# Mutating a minibinder against flagellar protein FliT

The target was flagellar protein FliT from Thermotogales.

Target sequence: MLNFKRKLSKVLDLTKELYEILNHMLDSDLTDEEHLKRFDEVLTLRGKILKELKDSKNVPRNLDNMRIEIENYERRIVERLRLMKEKMLKELETNSQTLEILKKYSKVFRVSDDRLKTKFDKEA

Starting minibinder: MKSARELAEEVAERAERGELSESEAEEDYEIALDQLESESRVRSMKEKLVDRMLGKDGSSSGFFR

Structure prediction before any mutation:
């Protein structure tokens, strides 16, 4: 019983952290890999704890307020993820335009076409 | 810090004006390309995260439940 409440409280804290990281990434023009790494770590830990809660046999009923708060943050996270997806589509378009500029000058500057074709074709 | 788009545009502008030596052009081009690769890697990581959380059809129910 206390173990379940403690785990659910941790899930709430981790969910708040996901939301905070998402907001930072959306508000910044440059997202560093460290924020993405932390996001993935928090997401993984949260998922592990959620699995432990699903396997629990003794589910208290007096935690509805905490469950509602988690669900509210999850809704906000989904909204921010959709905005991030829209931002990533703009970034993809910008990257394609940048790649076209660099391709125009690749033969002039002796840069291997292999970097331009192999690396960025996988991401397109 | 300059974006890959800004770096690439600067390379193009200087090349059109003939202001770059061959070695300067190669270095500036490589810097622009390195930045583009970095930005593309970050975007790919974001894509994988979004796909993991929203799923391919945009549903989040399996992840948050």
């Amino acid at each position: 019983m206390l173990n379940f409440k403690r785990k659910l409280s941790k899930v709430l804290d981790l969910t708040k952290e996901l939301y905070e990281i998402l907001n930072h990434m959306l508000d910044s023009d440059l997202t560093d890999e460290e924020h993405l790494k932390r996001f993935d770590e928090v997401l993984t830990l949260r998922g592990k704890i959620l699995k432990e809660l699903k396997d629990s046999k003794n589910v208290p009923r007096n935690l509805d307020n905490m469950r509602i708060e988690i669900e509210n943050y999850e809704r906000r996270i989904v909204e921010r993820l959709r905005l991030m997806k829209e931002k990533m589509l703009k970034e993809l378009e910008t990257n394609s335009q940048t790649l076209e500029i660099l391709k125009k000058y690749s033969k002039v500057f002796r840069v291997s076409d292999d970097r331009l074709k192999t690396k960025f074709d996988k991401e397109a | 810090m300059k974006s890959a788009r800004e770096l690439a545009e600067e390379v193009a502008e200087r090349a059109e004006r003939g202001e770059l030596s061959e070695s300067e052009a190669e270095e500036d081009y490589e810097i622009a390309l390195d930045q583009l690769e970095s930005e593309s890697r970050v975007r790919s990581m974001k894509e994988k995260l979004v796909d993991r959380m929203l799923g391919k059809d945009g549903s989040s129910s399996g992840f948050f439940r």

All structures and binding effects here were computed, and none was tested experimentally.

## E26L/L54R

With E26L/L54R in the binder's second helix, predicted affinity was essentially unchanged from the starting design, which remained the reference (the best design so far). Position 26 only grazed the target with either side chain. R54 gave up the leucine's contacts with target V78 and L81 and put a positive charge near target K85. That looked costly, and the contacts did not explain why the pair was tolerated.

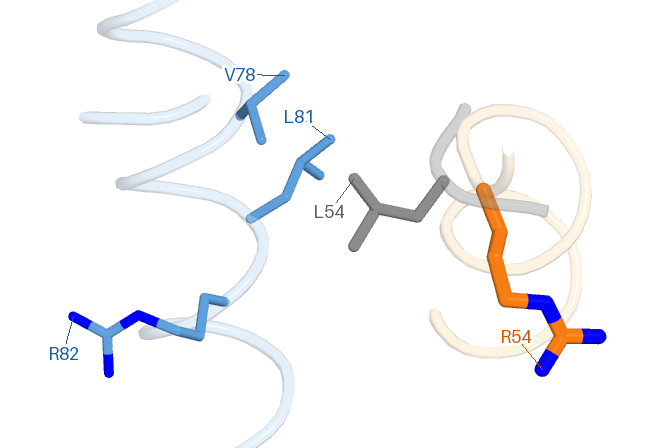
L54R beside target V78, L81 and R82, with the old side chain gray, the new one orange and target residues blue. Only one of the repeated predictions is pictured each time, with dashes for its possible hydrogen bonds; the text goes by what most predictions agree on, which may be fewer bonds.

## Y29F

Y29F, in the second helix, was predicted to bind better and became the reference. The tyrosine had hydrogen-bonded to the backbone of target L102 and rested against L102, Y105, S106, F109 and V111. Phenylalanine lost that bond and F109 but reached L116, while binder A32 picked up L102. A plain aromatic ring probably fitted this largely nonpolar patch better than one tipped with a hydroxyl.

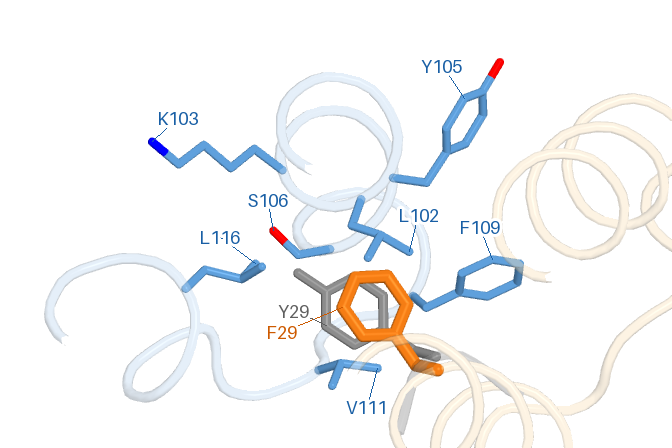
Y29F among target L102, Y105, S106, F109, V111 and L116.

## L33R

Computed binding went down with L33R, one helical turn further along. Leucine had nestled against target L102, R115 and L116. Arginine kept L116 and found a hydrogen bond to the target's S112 backbone, but it lost L102 and brought its charge close to R115. Repulsion and poorer hydrophobic packing likely outweighed the new bond.

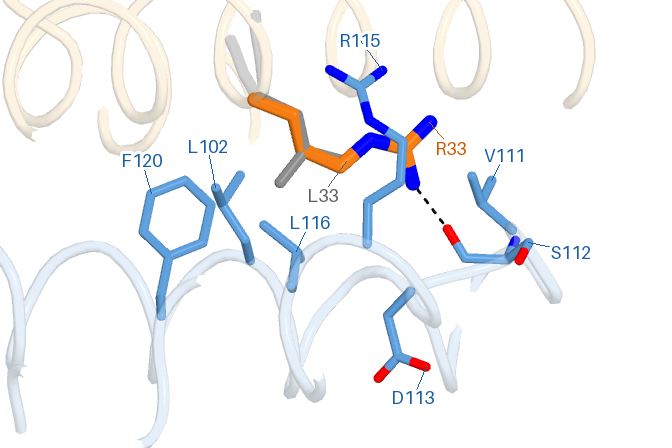
L33R with target L102, S112, R115 and L116.

## E22K

E22K, near the start of the second helix, scored level with the reference and was not kept. Glutamate had only brushed target F109, and lysine brushed F109 and R110. The residue seemed too peripheral in this model for a charge reversal to matter.

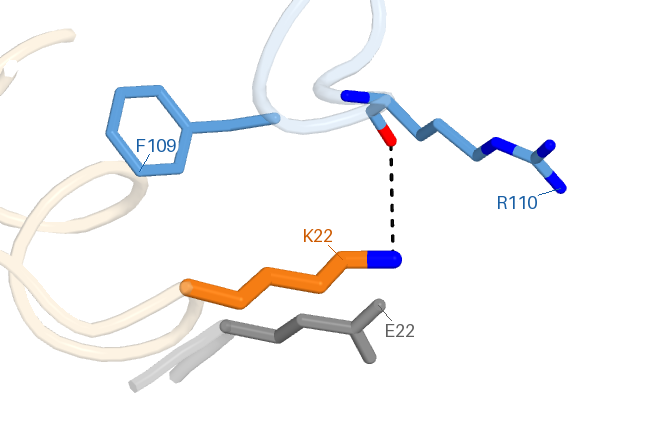
E22K near target F109 and R110.

## V50M

Predicted affinity decreased with V50M, late in the second helix. Valine had sat against target L81, K85 and M88, and methionine kept these and added M84. The contacts alone did not explain the loss, though a long, flexible side chain may have been a poorer fit where a compact one already sufficed.

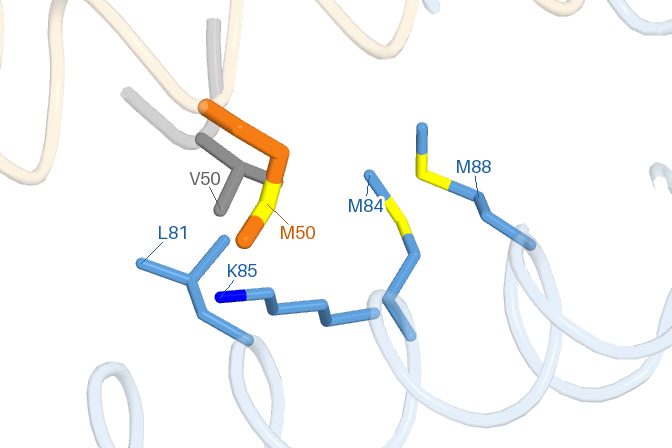
V50M against target L81, M84, K85 and M88.

## A4G/E26M

The A4G/E26M design scored far below the reference. Position 4, in the first helix, only skimmed target T98 before and after, as position 26 did V111. However, binder R5 and A8 both lost target I101, and binder A32 lost L102. Glycine favors helices less than alanine does and may have loosened the first helix, but the mutations were not tested separately.

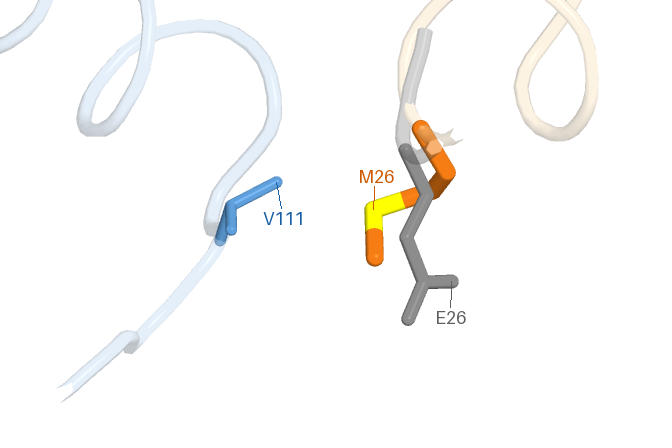
E26M next to target V111.

## F29E

F29E was computed to be unfavorable. The ring on the second helix had touched target L102, Y105, S106, V111 and L116, whereas glutamate retained only V111. A smaller, charged side chain presumably could not cover this hydrophobic surface.

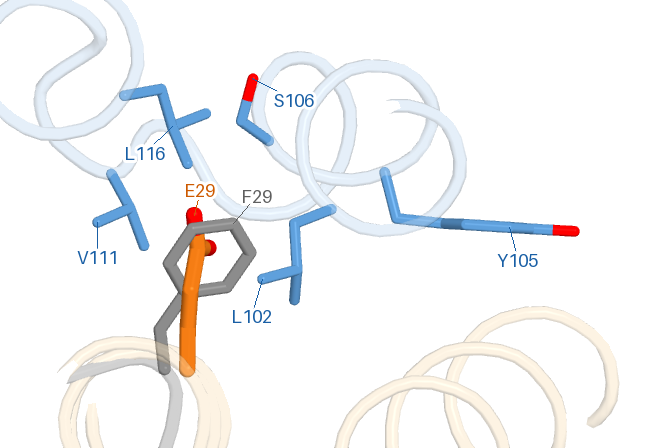
F29E with target L102, Y105, S106, V111 and L116.

## F29W

With F29W, computed binding held steady, so F29 stayed. Tryptophan kept the phenylalanine's partners, added target F109 and hydrogen-bonded to the L102 backbone, as tyrosine had. Elsewhere, a few contacts came and went, including the loss of binder L20 against F109. The site apparently accepted a larger aromatic ring without rewarding the extra bulk or the bond.

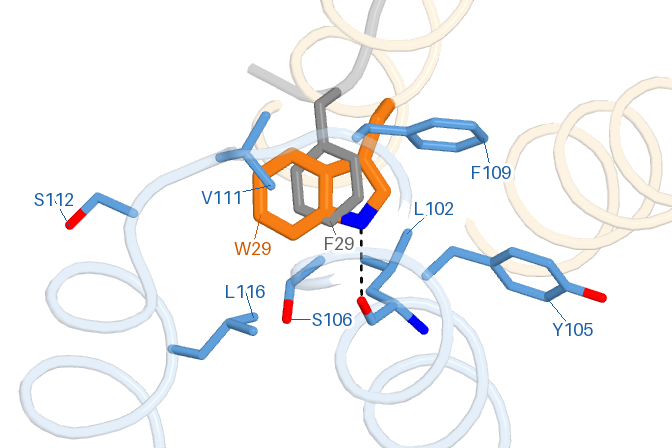
F29W among target L102, Y105, S106, F109, V111 and L116.

## E16Q/S40E

E16Q/S40E was predicted to bind about as well as the reference and was not carried forward. In the first helix, Q16 lost the glutamate's hydrogen bond and packing with target Y105. In the second, E40 preserved the serine's hydrogen bond to target N95 and gained F120, but approached the negative E123. The effects may have been small or may have canceled.

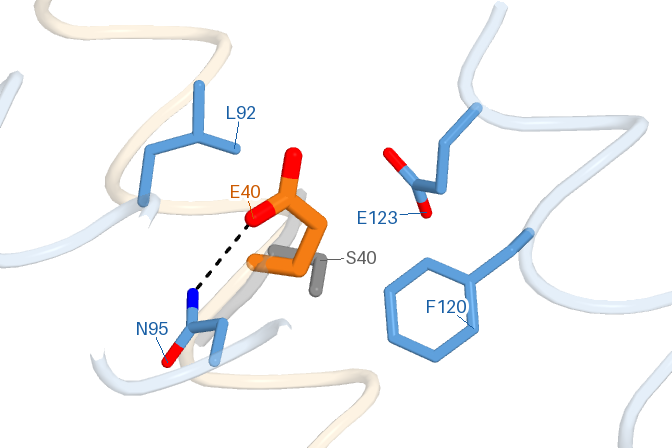
S40E near target L92, N95, F120 and E123.

## A15M

A15M, in the first helix, was predicted to bind worse. Methionine touched the same target rings as alanine, Y105 and F109, so its size bought no new partner. Binder L20 lost F109, although E26 and F29 gained it, and binder R5 lost target T98 and I101. The larger side chain may have disturbed how the first helix lay on the target.

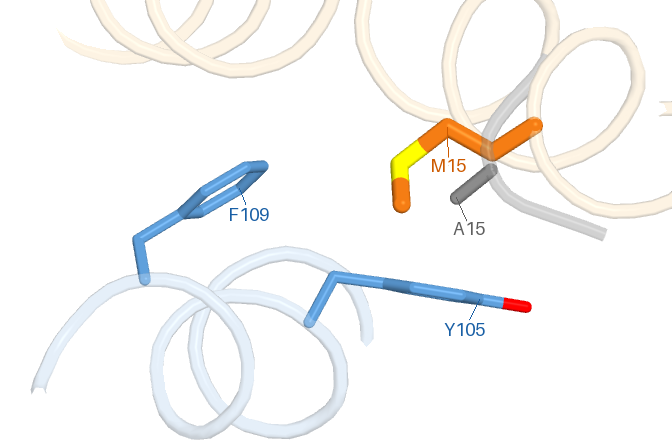
A15M against target Y105 and F109.

## A32W/L49Y

Computed binding went down sharply with A32W/L49Y, both in the second helix. Where A32 had touched only target L102, tryptophan also reached T98, L116 and F120. Y49 kept the leucine's partners, target L36, F39 and D40. The binder shifted on the target, and its R5 lost Q97, T98 and I101. Added bulk probably forced the move, though neither mutation could be singled out.

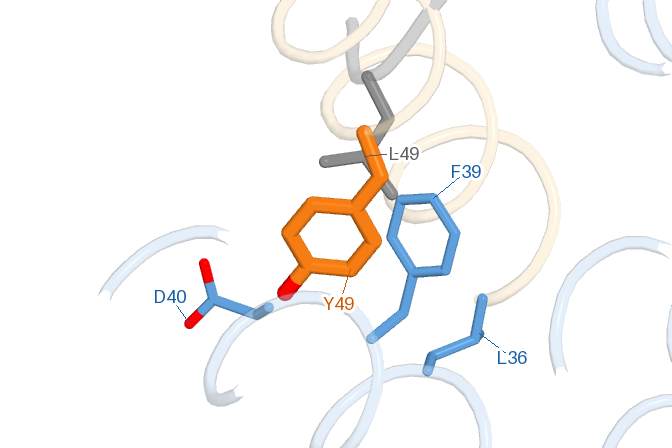
L49Y with target L36, F39 and D40.

## R52M

R52M, near the end of the second helix, scored below the reference. Arginine had made a salt bridge to target D40 and a hydrogen bond to T44 while lying along L43. Methionine kept only the L43 contact, which suggested that the arginine's charged tip mattered here.

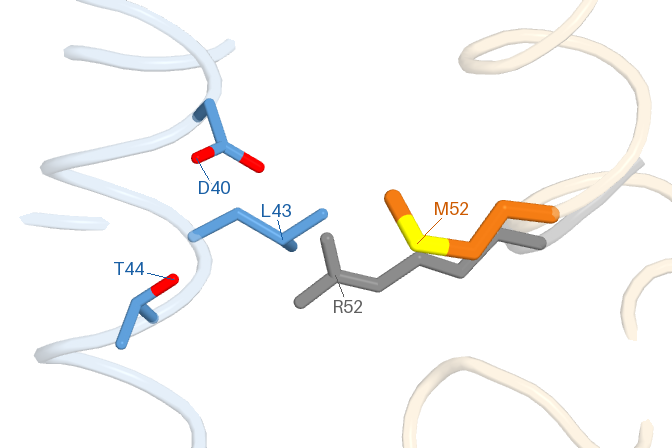
R52M beside target D40, L43 and T44.

## M45I/F64R

M45I/F64R left predicted affinity about where it was, and the reference stood. In the second helix, I45 retained target L36 but lost the methionine's contact with E33. In the binder's tail, F64 had leaned on target E74 and I77, while arginine found no lasting partner. The lost contacts perhaps contributed little.

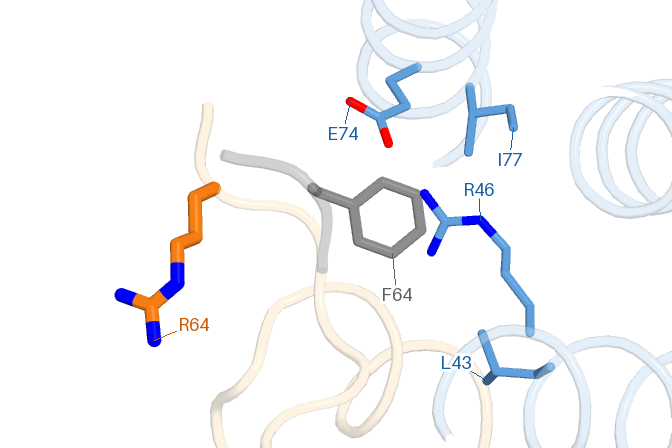
F64R near target L43, R46, E74 and I77.

## Q35L/L49Q

The Q35L/L49Q design, with both mutations in the second helix, was predicted to bind far worse. Q35 had made no consistent target contact, whereas L49 had been seated against target L36, F39 and D40. The variant could not be placed reliably, so its contacts were unknown. A polar amide facing L36 and F39 was a plausible cause, but Q35L could also have contributed.

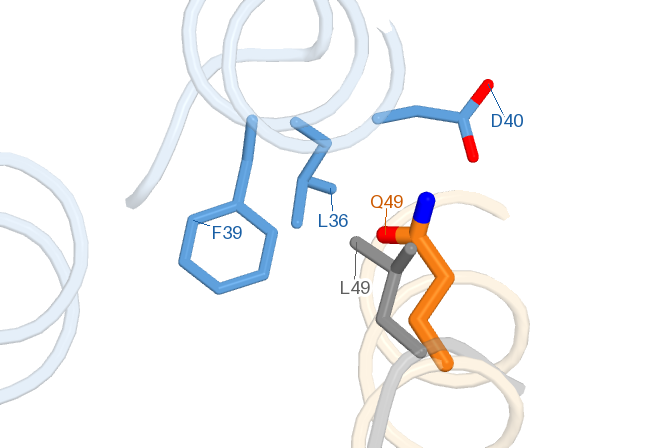
L49Q laid onto the reference's pose, with target L36, F39 and D40.

## A4R

Predicted affinity decreased steeply with A4R. Alanine had just grazed target T98, and arginine made no stable contact. Along the same first helix, R5 lost target T98 and A8 lost I101. That last contact had also vanished with A4G/E26M, hinting that alanine helped seat the helix, although its own slight contact did not explain so large an effect.

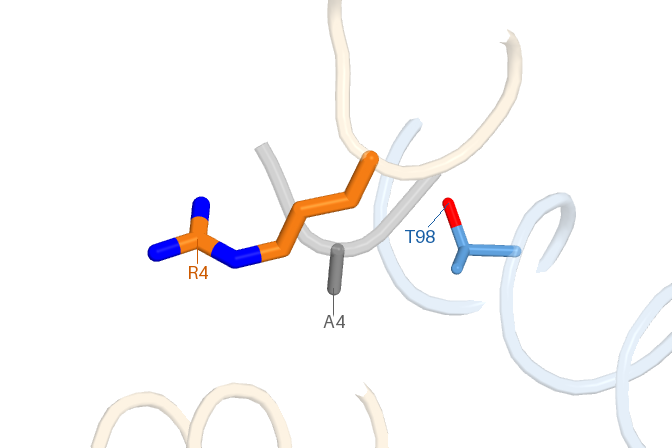
A4R near target T98, with the old binder laid onto the new pose.

## S40R

S40R, midway along the second helix, was computed to be neutral and was not kept. It traded the serine's hydrogen bond to target N95 for contact with F120 and a salt bridge to E123. Since the design with glutamate here had also tied, this position seemed fairly indifferent to charge.

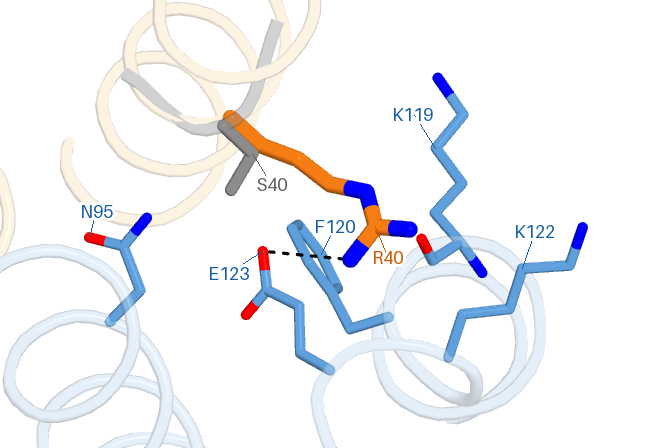
S40R with target N95, F120 and E123.

## V42I/E47R

V42I/E47R, in the second helix, scored above the reference and replaced it. I42 kept the valine's contact with target T31 but lost L36. E47 had only brushed target M88, whereas R47 formed salt bridges with D121 and E123 in the target's tail. Binder R43 also gained a salt bridge to D121 and a hydrogen bond to the E123 backbone, and binder S44 hydrogen-bonded to D121. This network was the likeliest source of the gain, though E47R was never tested alone.

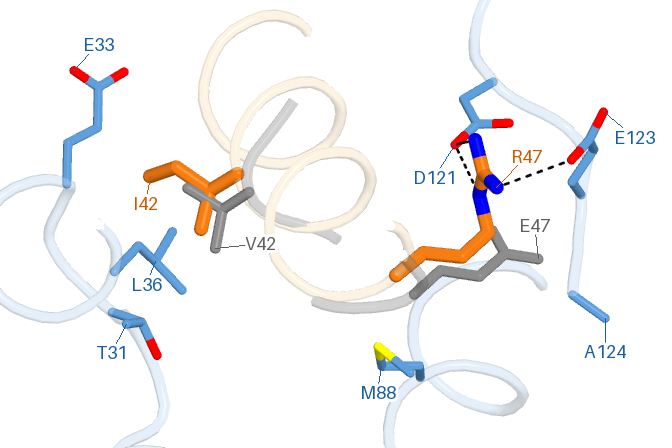
V42I and E47R with target T31, L36, M88, D121 and E123.

## What the predictions favored

The best design overall carried Y29F/V42I/E47R and was predicted to bind better than the starting design.

Final sequence: MKSARELAEEVAERAERGELSESEAEEDFEIALDQLESESRIRSMKRKLVDRMLGKDGSSSGFFR

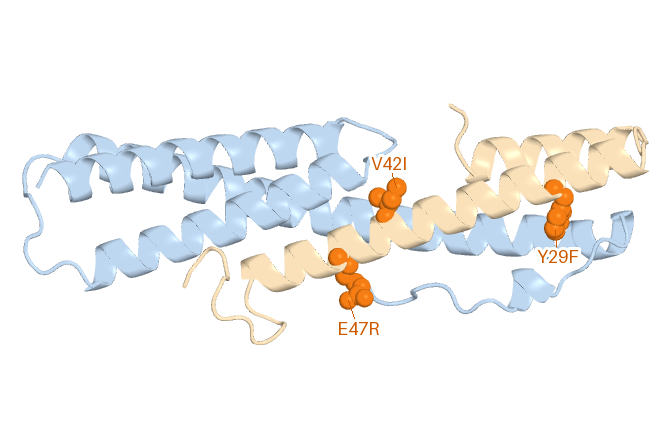
The final complex, with the target pale blue, the binder pale orange and side chains that differ from the start as orange spheres.

The predictions favored hydrophobic side chains of the right size. Against the target surface from L102 to L116, that meant an aromatic ring at binder position 29, with phenylalanine sufficient, and leucine at 33. Further along, compact V50 suited target L81 and M88. L49 on target L36 and F39, and A32 on L102, also looked worth keeping, though they were only changed in pairs. In the first helix, alanine was preferred at 4 and 15.

Charge appeared to help at particular acidic sites: binder R52 at target D40, and probably R47 with R43 at D121 and E123. Binder positions 22 and 40 seemed tolerant. The models argued against charge at 29, a positive residue at 33 beside target R115, and extra bulk at 4, 15 or 50. Reaching more target residues did not by itself improve predicted binding.